# Reading the interface between a minibinder and a single-stranded DNA-binding protein

The target, single-stranded DNA-binding protein from Selenomonas: MNVVSLSGRVAQEIKLYKTSNDNHVITINLAVKSDYFKEGEEPKTEFIPVTVWGKLAENCAAHLVKGQLIEIEGRLQRRSYEKDGERCYVTDAIAEKVHFLSKPARKEEASDDKGSKKSKAKKSA

The starting design, a 78-residue helical minibinder: SPESERVLTELLALFADFQIFAKTPKIAEKYIEMMIRVAKRDEEAQRDFLDIIREEAEENRGNPHLQMLYRRFQEEFQ

Predicted structure:
């Protein structure tokens, strides 16, 4: 079993790339707050690159914005490379599910929201 | 292929770290060198990542330092 779950905020603008096999890929740089911090100190933020493939990548690129809170579920991938004649190992996250934890998307459609000039409360949809 | 997607995933993760942490020329060059080493492991991933680097170079043509770094990567693979 290889399962990872992470929650955090999208740290930078998402770019959608198309591979030579007509597949799609993005990398989400996920800002995750550490659960370990001293009393009265700010929690440390860890930046974790999360790779997304396929149609899920297309959906993420179309809808996710910098600063949006998300939760991913996926797997870890171990990678290695040579440094100073020594092999180094690093682990990457690959998302298989992405949950959008953002506020209602009404603001992105506010330009055509002519019938709902009431409060900002999310009532319709 | 599954192996090529693994290698491209590694390259994209390195690139994300580069975009966040490469604050000095020395650190930025270190990331570029690591990307070169990883790209050498798989030709399909190499070509796909070259396309990504070319696209990023176009978007950052107003930044001469980034242009130099991206060009260094491209020249390694023609």
């Amino acid at each position: 079993m290889n399962v990872v779950s992470l929650s955090g905020r999208v740290a930078q603008e998402i770019k959608l790339y198309k591979t030579s096999n007509d597949n799609h890929v993005i990398t989400i740089n996920l800002a995750v707050k550490s659960d370990y911090f001293k009393e009265g100190e700010e929690p440390k933020t860890e930046f974790i690159p999360v790779t997304v493939w396929g149609k899920l990548a297309e959906n993420c690129a179309a809808h996710l914005v910098k600063g949006q809170l998300i939760e991913i579920e996926g797997r870890l991938q171990r990678r290695s490379y040579e440094k100073d004649g020594e092999r180094c190992y690093v682990t990457d996250a690959i998302a298989e599910k992405v949950h959008f934890l953002s506020k209602p998307a009404r603001k992105e459609e506010a330009s055509d929201d002519k019938g709902s000039k009431k409060s900002k409360a999310k009532k319709s949809a | 292929s599954p192996e090529s997607e693994r290698v491209l995933t590694e390259l994209l993760a390195l690139f994300a770290d580069f975009q966040i942490f490469a604050k000095t020329p020395k650190i930025a060059e270190k990331y570029i060198e690591m990307m070169i080493r990883v790209a050498k492991r798989d030709e399909e991933a190499q070509r796909d990542f070259l396309d990504i680097i070319r696209e990023e170079a176009e978007e950052n043509r107003g930044n001469p330092h980034l242009q130099m770094l991206y060009r260094r990567f491209q020249e390694e693979f023609q």

The site is mostly a surface of beta strands. The binder's first helix lies across target Trp53, Val25, Pro49 and Phe47, its second meets target Tyr81, and its third reaches target Lys15, Tyr17 and the loop carrying Ser20 and Asn21.

All structures here are models, and each verdict on binding is a prediction drawn from a computed score rather than a measurement. Every variant makes its substitutions in the running best binder and is compared with it.

## A13V

Binder Ala13, in the first helix, rests against target Pro49. What does a branched valine do here?

Prediction: Binding is reduced. Val13 keeps Pro49 and reaches target Asp92, while binder Arg37 loses its hydrogen bond to the backbone of target Glu82. Nonpolar bulk beside a carboxylate may be a poor match.

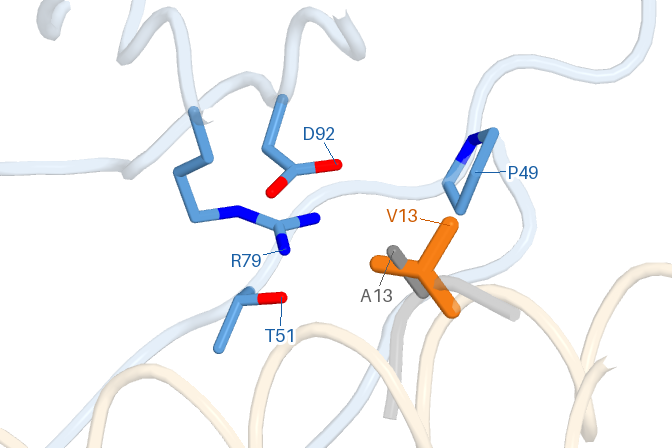
A13V near target Pro49 and Asp92, with the old side chain gray, the new one orange and target residues blue. Throughout, dashed lines are the polar contacts of just the one model drawn; the text goes by what most predictions agree on, which may be fewer bonds.

## A16L and M34V

Binder Ala16 grazes target Thr27, Asn29 and Pro49, while Met34, in the second helix, lies against target Tyr81. What follows from enlarging one and shortening the other?

Prediction: Binding is greatly reduced, and the model finds no reliable placement for the binder. Leucine may crowd the strands, or valine may fall short of Tyr81; the pair cannot separate these possibilities.

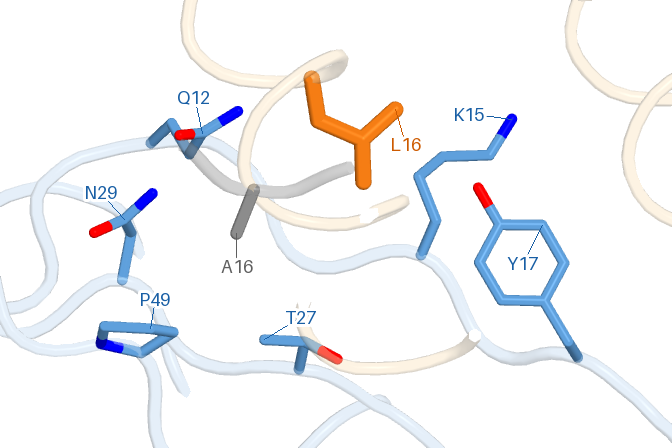
A16L, laid onto the earlier design's pose, near target Thr27, Asn29 and Pro49.

## L12Y and I20H

In the first helix, binder Leu12 touches target Val25, and Ile20 touches target Asn29 and Phe47. How do rings with polar groups compare?

Prediction: The variant is far inferior by the score, with no dependable pose. Either ring could disturb a snug hydrophobic contact, but neither can be singled out.

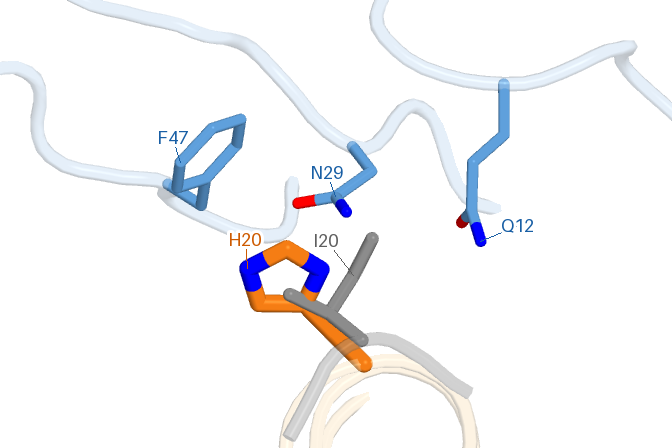
I20H beside target Gln12, Asn29 and Phe47.

## M34L

Binder Met34 leans on target Tyr81. Can leucine, similar in size and also hydrophobic, stand in?

Prediction: Binding drops sharply, and the docking becomes uncertain. Both leucine and the earlier valine are branched, so methionine's flexible reach toward the ring may be what matters.

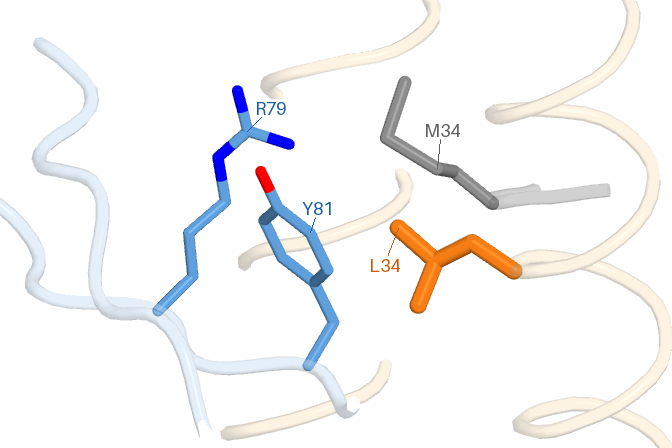
M34L, laid onto the earlier design's pose, near target Arg79 and Tyr81.

## A13D

Binder Ala13 sits against target Pro49. What happens when it becomes a negatively charged aspartate?

Prediction: Binding is much reduced, with no trustworthy pose. A likely cause is repulsion from nearby target Asp92, together with the cost of burying a charge.

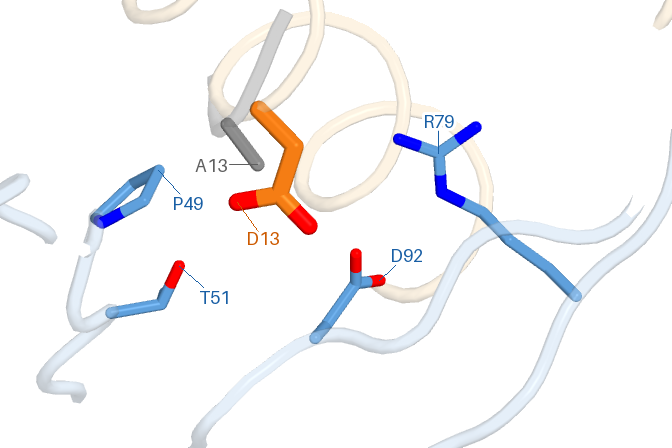
A13D among target Pro49, Arg79 and Asp92.

## E10I

Binder Glu10, in the first helix, lies along target Arg79. How does hydrophobic isoleucine fare there?

Prediction: This variant is inferior by the score, and its placement is uncertain. The arginine probably prefers a long, polar neighbour to a branched hydrocarbon.

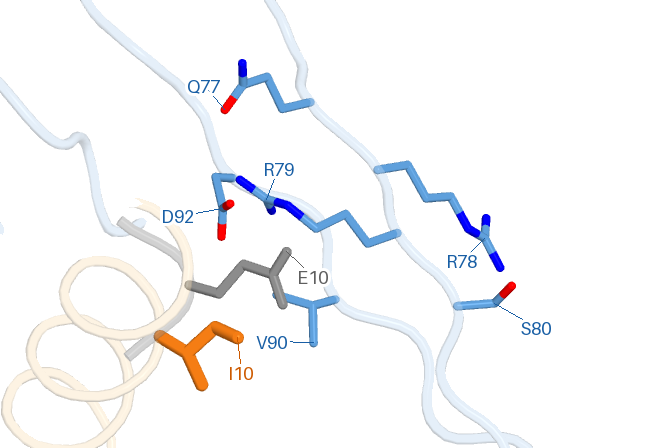
E10I near target Arg79, Val90 and Asp92.

## E5T and R6K

Early in the first helix, binder Glu5 hydrogen-bonds to target Asn23 and touches Trp53. Binder Arg6 rests on target Gln77, with a backbone hydrogen bond to it. What do threonine and lysine do in their places?

Prediction: Binding falls steeply, and no arrangement is modelled with confidence. Threonine may be too short to preserve the contacts of Glu5, though lysine could share the blame.

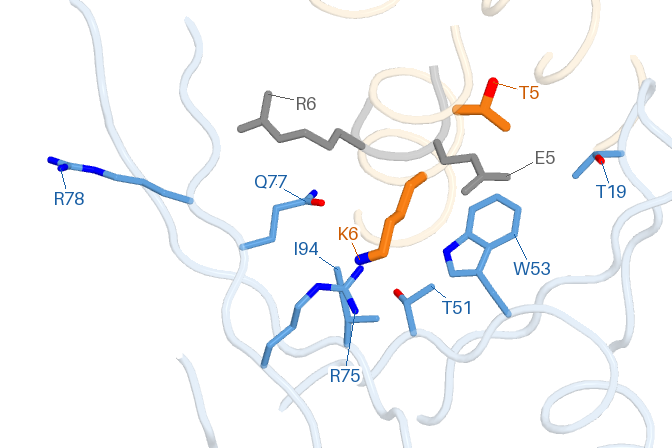
E5T and R6K, laid onto the earlier design's pose, near target Trp53 and Gln77.

## K30A

Binder Lys30, in the second helix, has no consistent contact with the target. Does trimming it to alanine matter?

Prediction: Binding is essentially unchanged. Alanine makes no lasting contact either, so the position seems to contribute little at this stage. The starting design remains the running best.

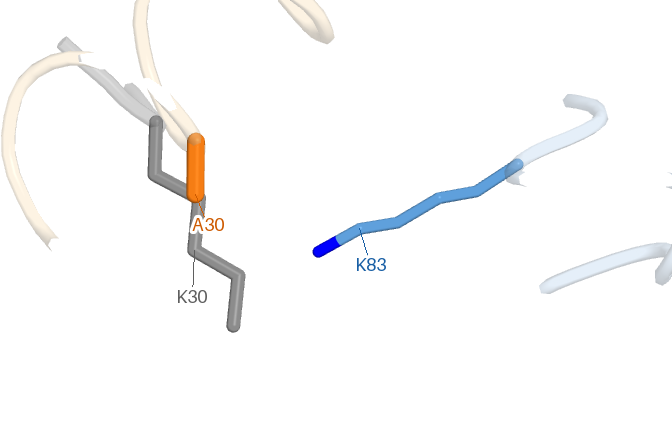
K30A with target Lys83.

## A13S

Binder Ala13 still meets target Pro49. What does adding a hydroxyl group do?

Prediction: Binding is improved, and A13S joins the running best. Ser13 hydrogen-bonds to target Asp92, although binder Glu10 also comes close to that like charge. Serine appears to offer Asp92 a donor without valine's bulk or aspartate's charge.

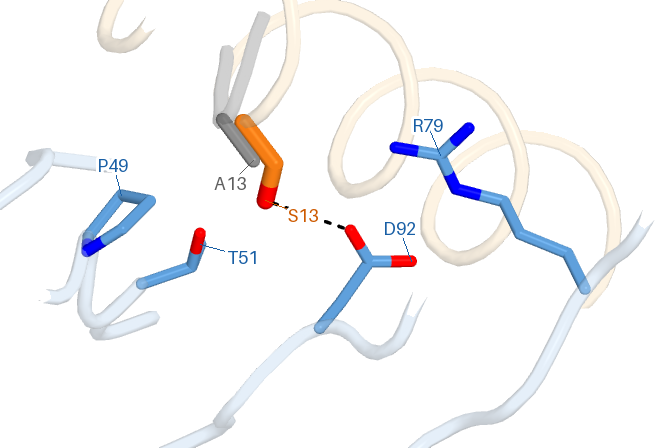
A13S near target Pro49, Thr51 and Asp92.

## D17L

One helical turn along, binder Asp17 only brushes target Pro49. How does leucine compare?

Prediction: The variant is superior by the score, so D17L is carried forward. Leu17 settles against Pro49, whose nonpolar ring plausibly suits a hydrocarbon better than a carboxylate.

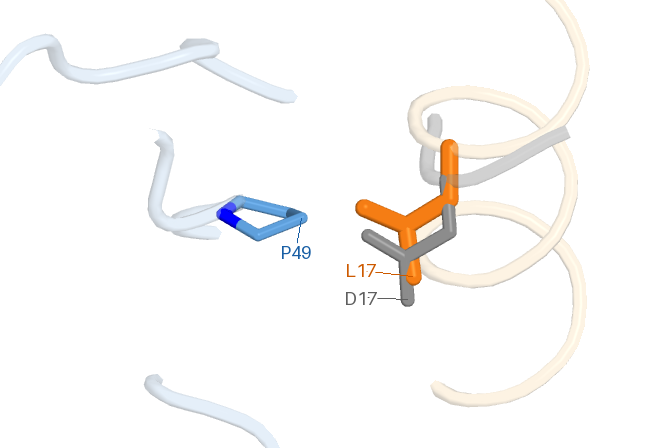
D17L beside target Pro49.

## L8F

Binder Leu8, in the first helix, nestles against target Trp53. What comes of offering the tryptophan an aromatic partner?

Prediction: Binding is greatly reduced. Phe8 contacts target Thr19 and Val25 instead of Trp53, and binder Arg6 loses its backbone hydrogen bond to target Gln77. The ring may not fit where leucine did.

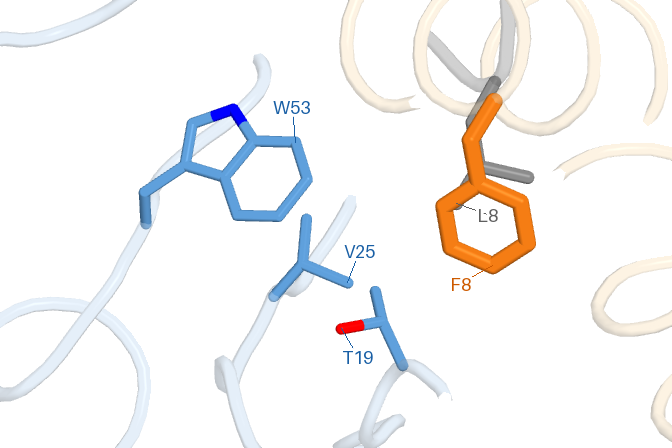
L8F among target Thr19, Val25 and Trp53.

## A16E and D48E

Binder Ala16 now rests on target Pro49. Asp48, in the third helix, touches target Thr19 and Ser20 and hydrogen-bonds to the serine's side chain and backbone. What if both become glutamate?

Prediction: The pair is far inferior by the score and lacks a reliable pose. Position 16 may have little room, as the leucine variant also suggests, or the longer acid may overshoot Ser20. Neither substitution is tested alone.

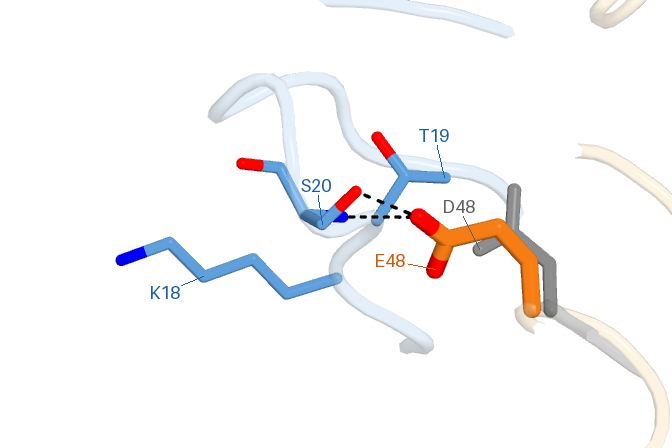
D48E beside target Lys18, Thr19 and Ser20.

## T9H and E10L

Binder Thr9 touches target Thr51 and Ile94 and hydrogen-bonds to Trp53, while binder Glu10 flanks target Arg79. How do histidine and leucine fare together?

Prediction: Binding is much reduced, and the model cannot place the binder with confidence. Histidine may be too large for threonine's niche, and leucine, like isoleucine, offers Arg79 no polar group. Their shares are unknown.

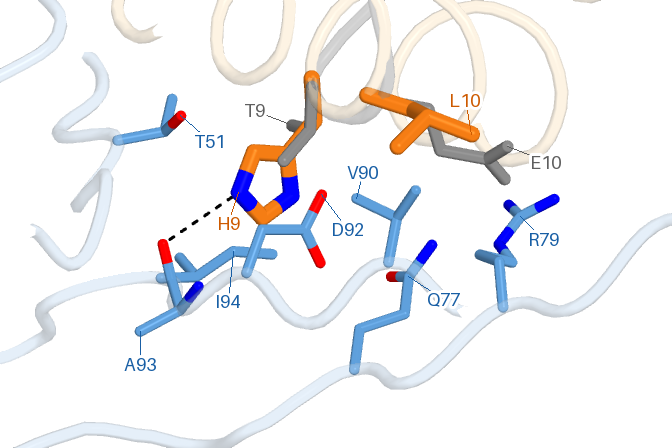
T9H and E10L near target Thr51, Arg79 and Ile94.

## E44H

Binder Glu44, in the third helix, hydrogen-bonds to target Asn21. What changes with histidine?

Prediction: Binding stays about level, and the substitution is not kept. His44 holds no regular contact, which suggests that this bond to a loop is worth little.

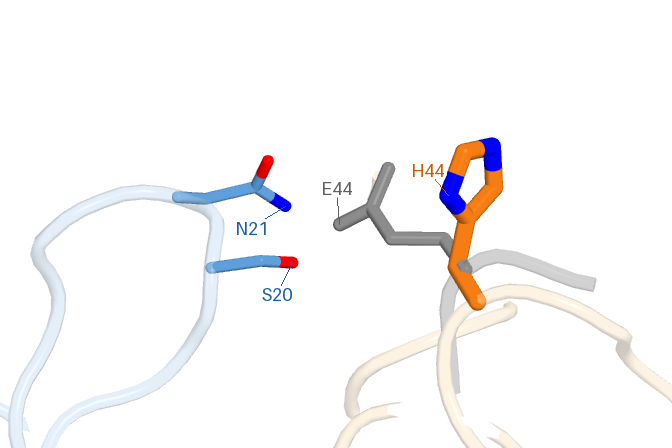
E44H near target Ser20 and Asn21.

## L8Y

Binder Leu8 lies against target Trp53. What does tyrosine, a ring with a hydroxyl, do here?

Prediction: Binding is sharply reduced, with no convincing pose. Taken with phenylalanine, this points to the ring's size or shape as the likely obstacle.

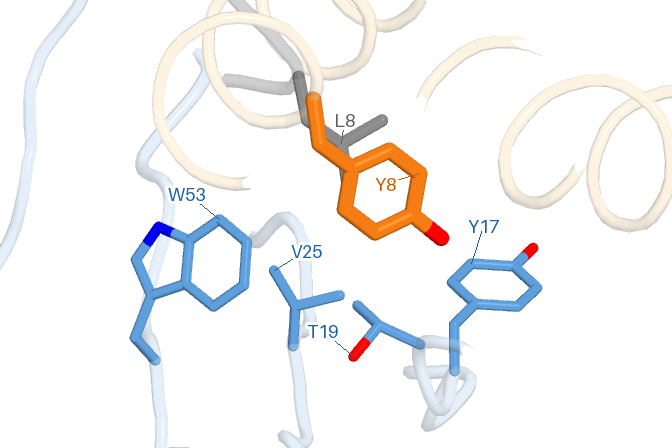
L8Y among target Tyr17, Val25 and Trp53.

## E44D

Binder Glu44 reaches target Asn21 with a hydrogen bond. What about the same charge on a shorter side chain?

Prediction: The two designs are comparable by the score, and Glu44 stays. Asp44 loses steady contact with the target, a further sign that the bond is dispensable.

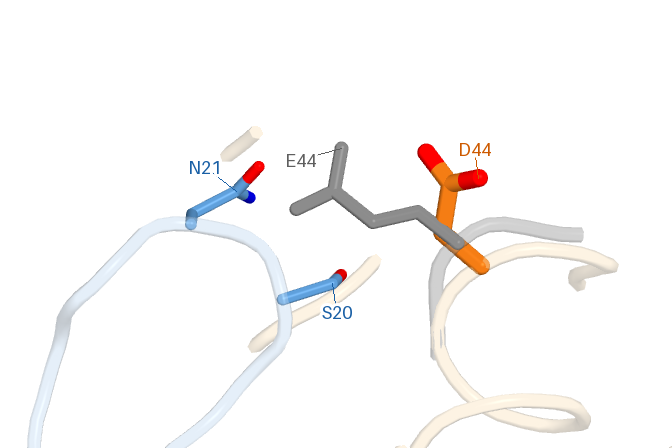
E44D near target Ser20 and Asn21.

## E10Q

Binder Glu10 sits against target Arg79. How much changes if glutamine keeps the shape but removes the charge?

Prediction: Binding is about unchanged, so Glu10 is retained. Gln10 touches target Arg79 and Val90, and binder Thr9 gains target Asp92, but binder Arg6 and Arg41 come near the like-charged Arg79. Given the isoleucine result, length and polarity may count for more than charge.

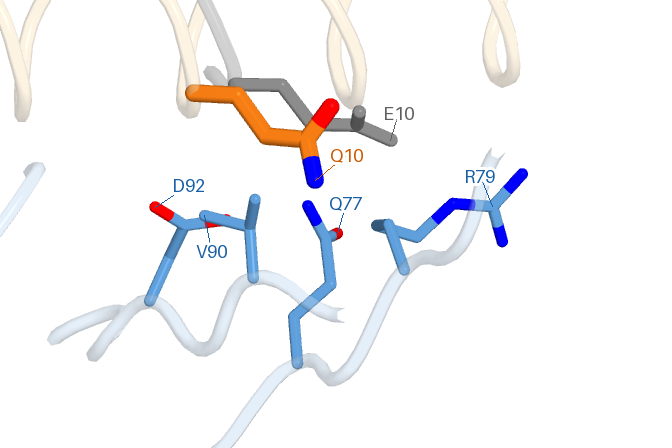
E10Q near target Arg79, Val90 and Asp92.

## R6D and I52M

Binder Arg6 contacts target Gln77, including through a backbone hydrogen bond, and Ile52, in the third helix, touches target Tyr17. What follows from reversing the charge of one and turning the other into methionine?

Prediction: Binding is greatly improved, and both substitutions enter the running best. Asp6 gives up Gln77 and only skims target Arg79, while Met52 keeps Tyr17. Binder Glu10 now touches and hydrogen-bonds to target Tyr81, and binder Leu12 gains target Tyr17. Less positive charge near Arg79, or a more pliable partner for Tyr17, may let the helices settle better, but neither substitution can be credited alone.

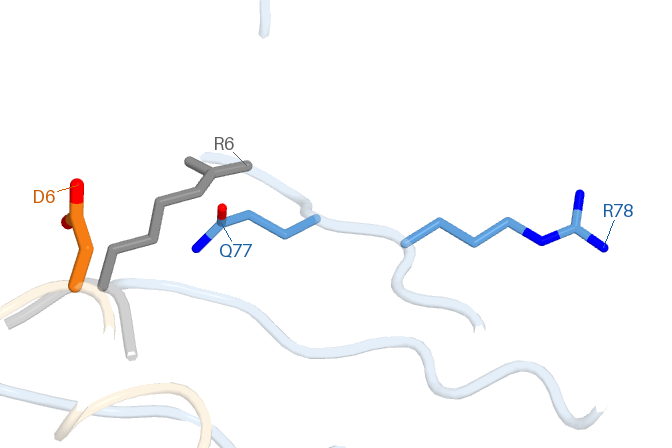
R6D near target Gln77 and Arg78.

## E33K

Binder Glu33, in the second helix, makes only glancing contact with target Lys83. Does reversing its charge matter?

Prediction: Binding is effectively unchanged, and Glu33 stays. Lys33 is just as loosely in touch with Lys83, probably too exposed for the charge to count.

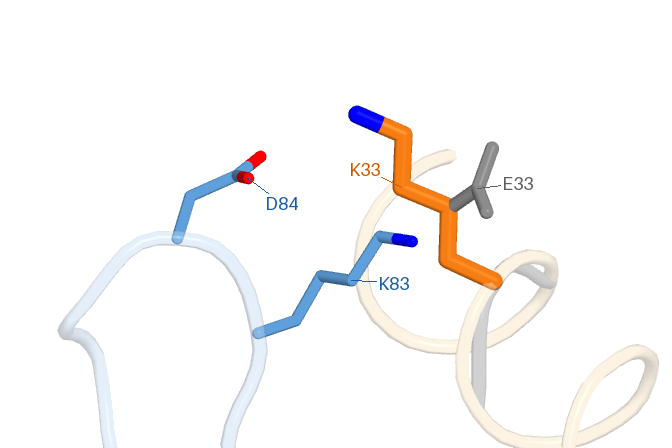
E33K near target Lys83 and Asp84.

## The overall best design

The best design carries R6D, A13S, D17L and I52M: SPESEDVLTELLSLFALFQIFAKTPKIAEKYIEMMIRVAKRDEEAQRDFLDMIREEAEENRGNPHLQMLYRRFQEEFQ

It is far superior to the start by the score, and its interface is modelled with confidence.

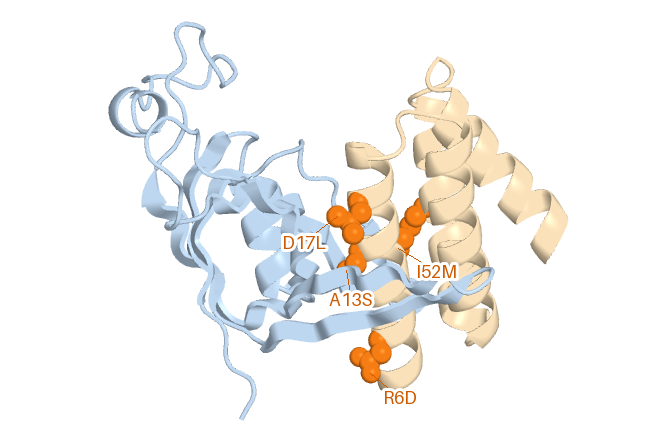
The whole final complex, with the target pale blue, the binder pale orange and side chains that differ from the start as orange spheres.

## What this target wants from a binder

The predictions favor a closely fitted first helix: leucine at binder position 8 against target Trp53, a small hydrogen-bond donor at 13 for target Asp92, and leucine at 17 over target Pro49. Position 10 suits a long polar side chain beside target Arg79, and in the final model its glutamate forms a salt bridge there. Binder Glu5, Thr9, Leu12, Ala16 and Ile20 also line the interface and seem worth keeping, although each is changed only in a pair.

On the other helices, the predictions favor methionine at 34 against target Tyr81, and methionine at 52 against target Tyr17 when combined with aspartate at 6. Binder Asp48 holds target Ser20, though it too is changed only in a pair. Binder Glu55, Glu56 and Glu59 form salt bridges with target Lys15 whose value is untested. Positions 30, 33 and 44 tolerate the substitutions tried.

The predictions argue against aromatic rings at 8, isoleucine at 10, valine or negative charge at 13 and branched replacements at 34, and more tentatively against larger side chains at 9 and 16.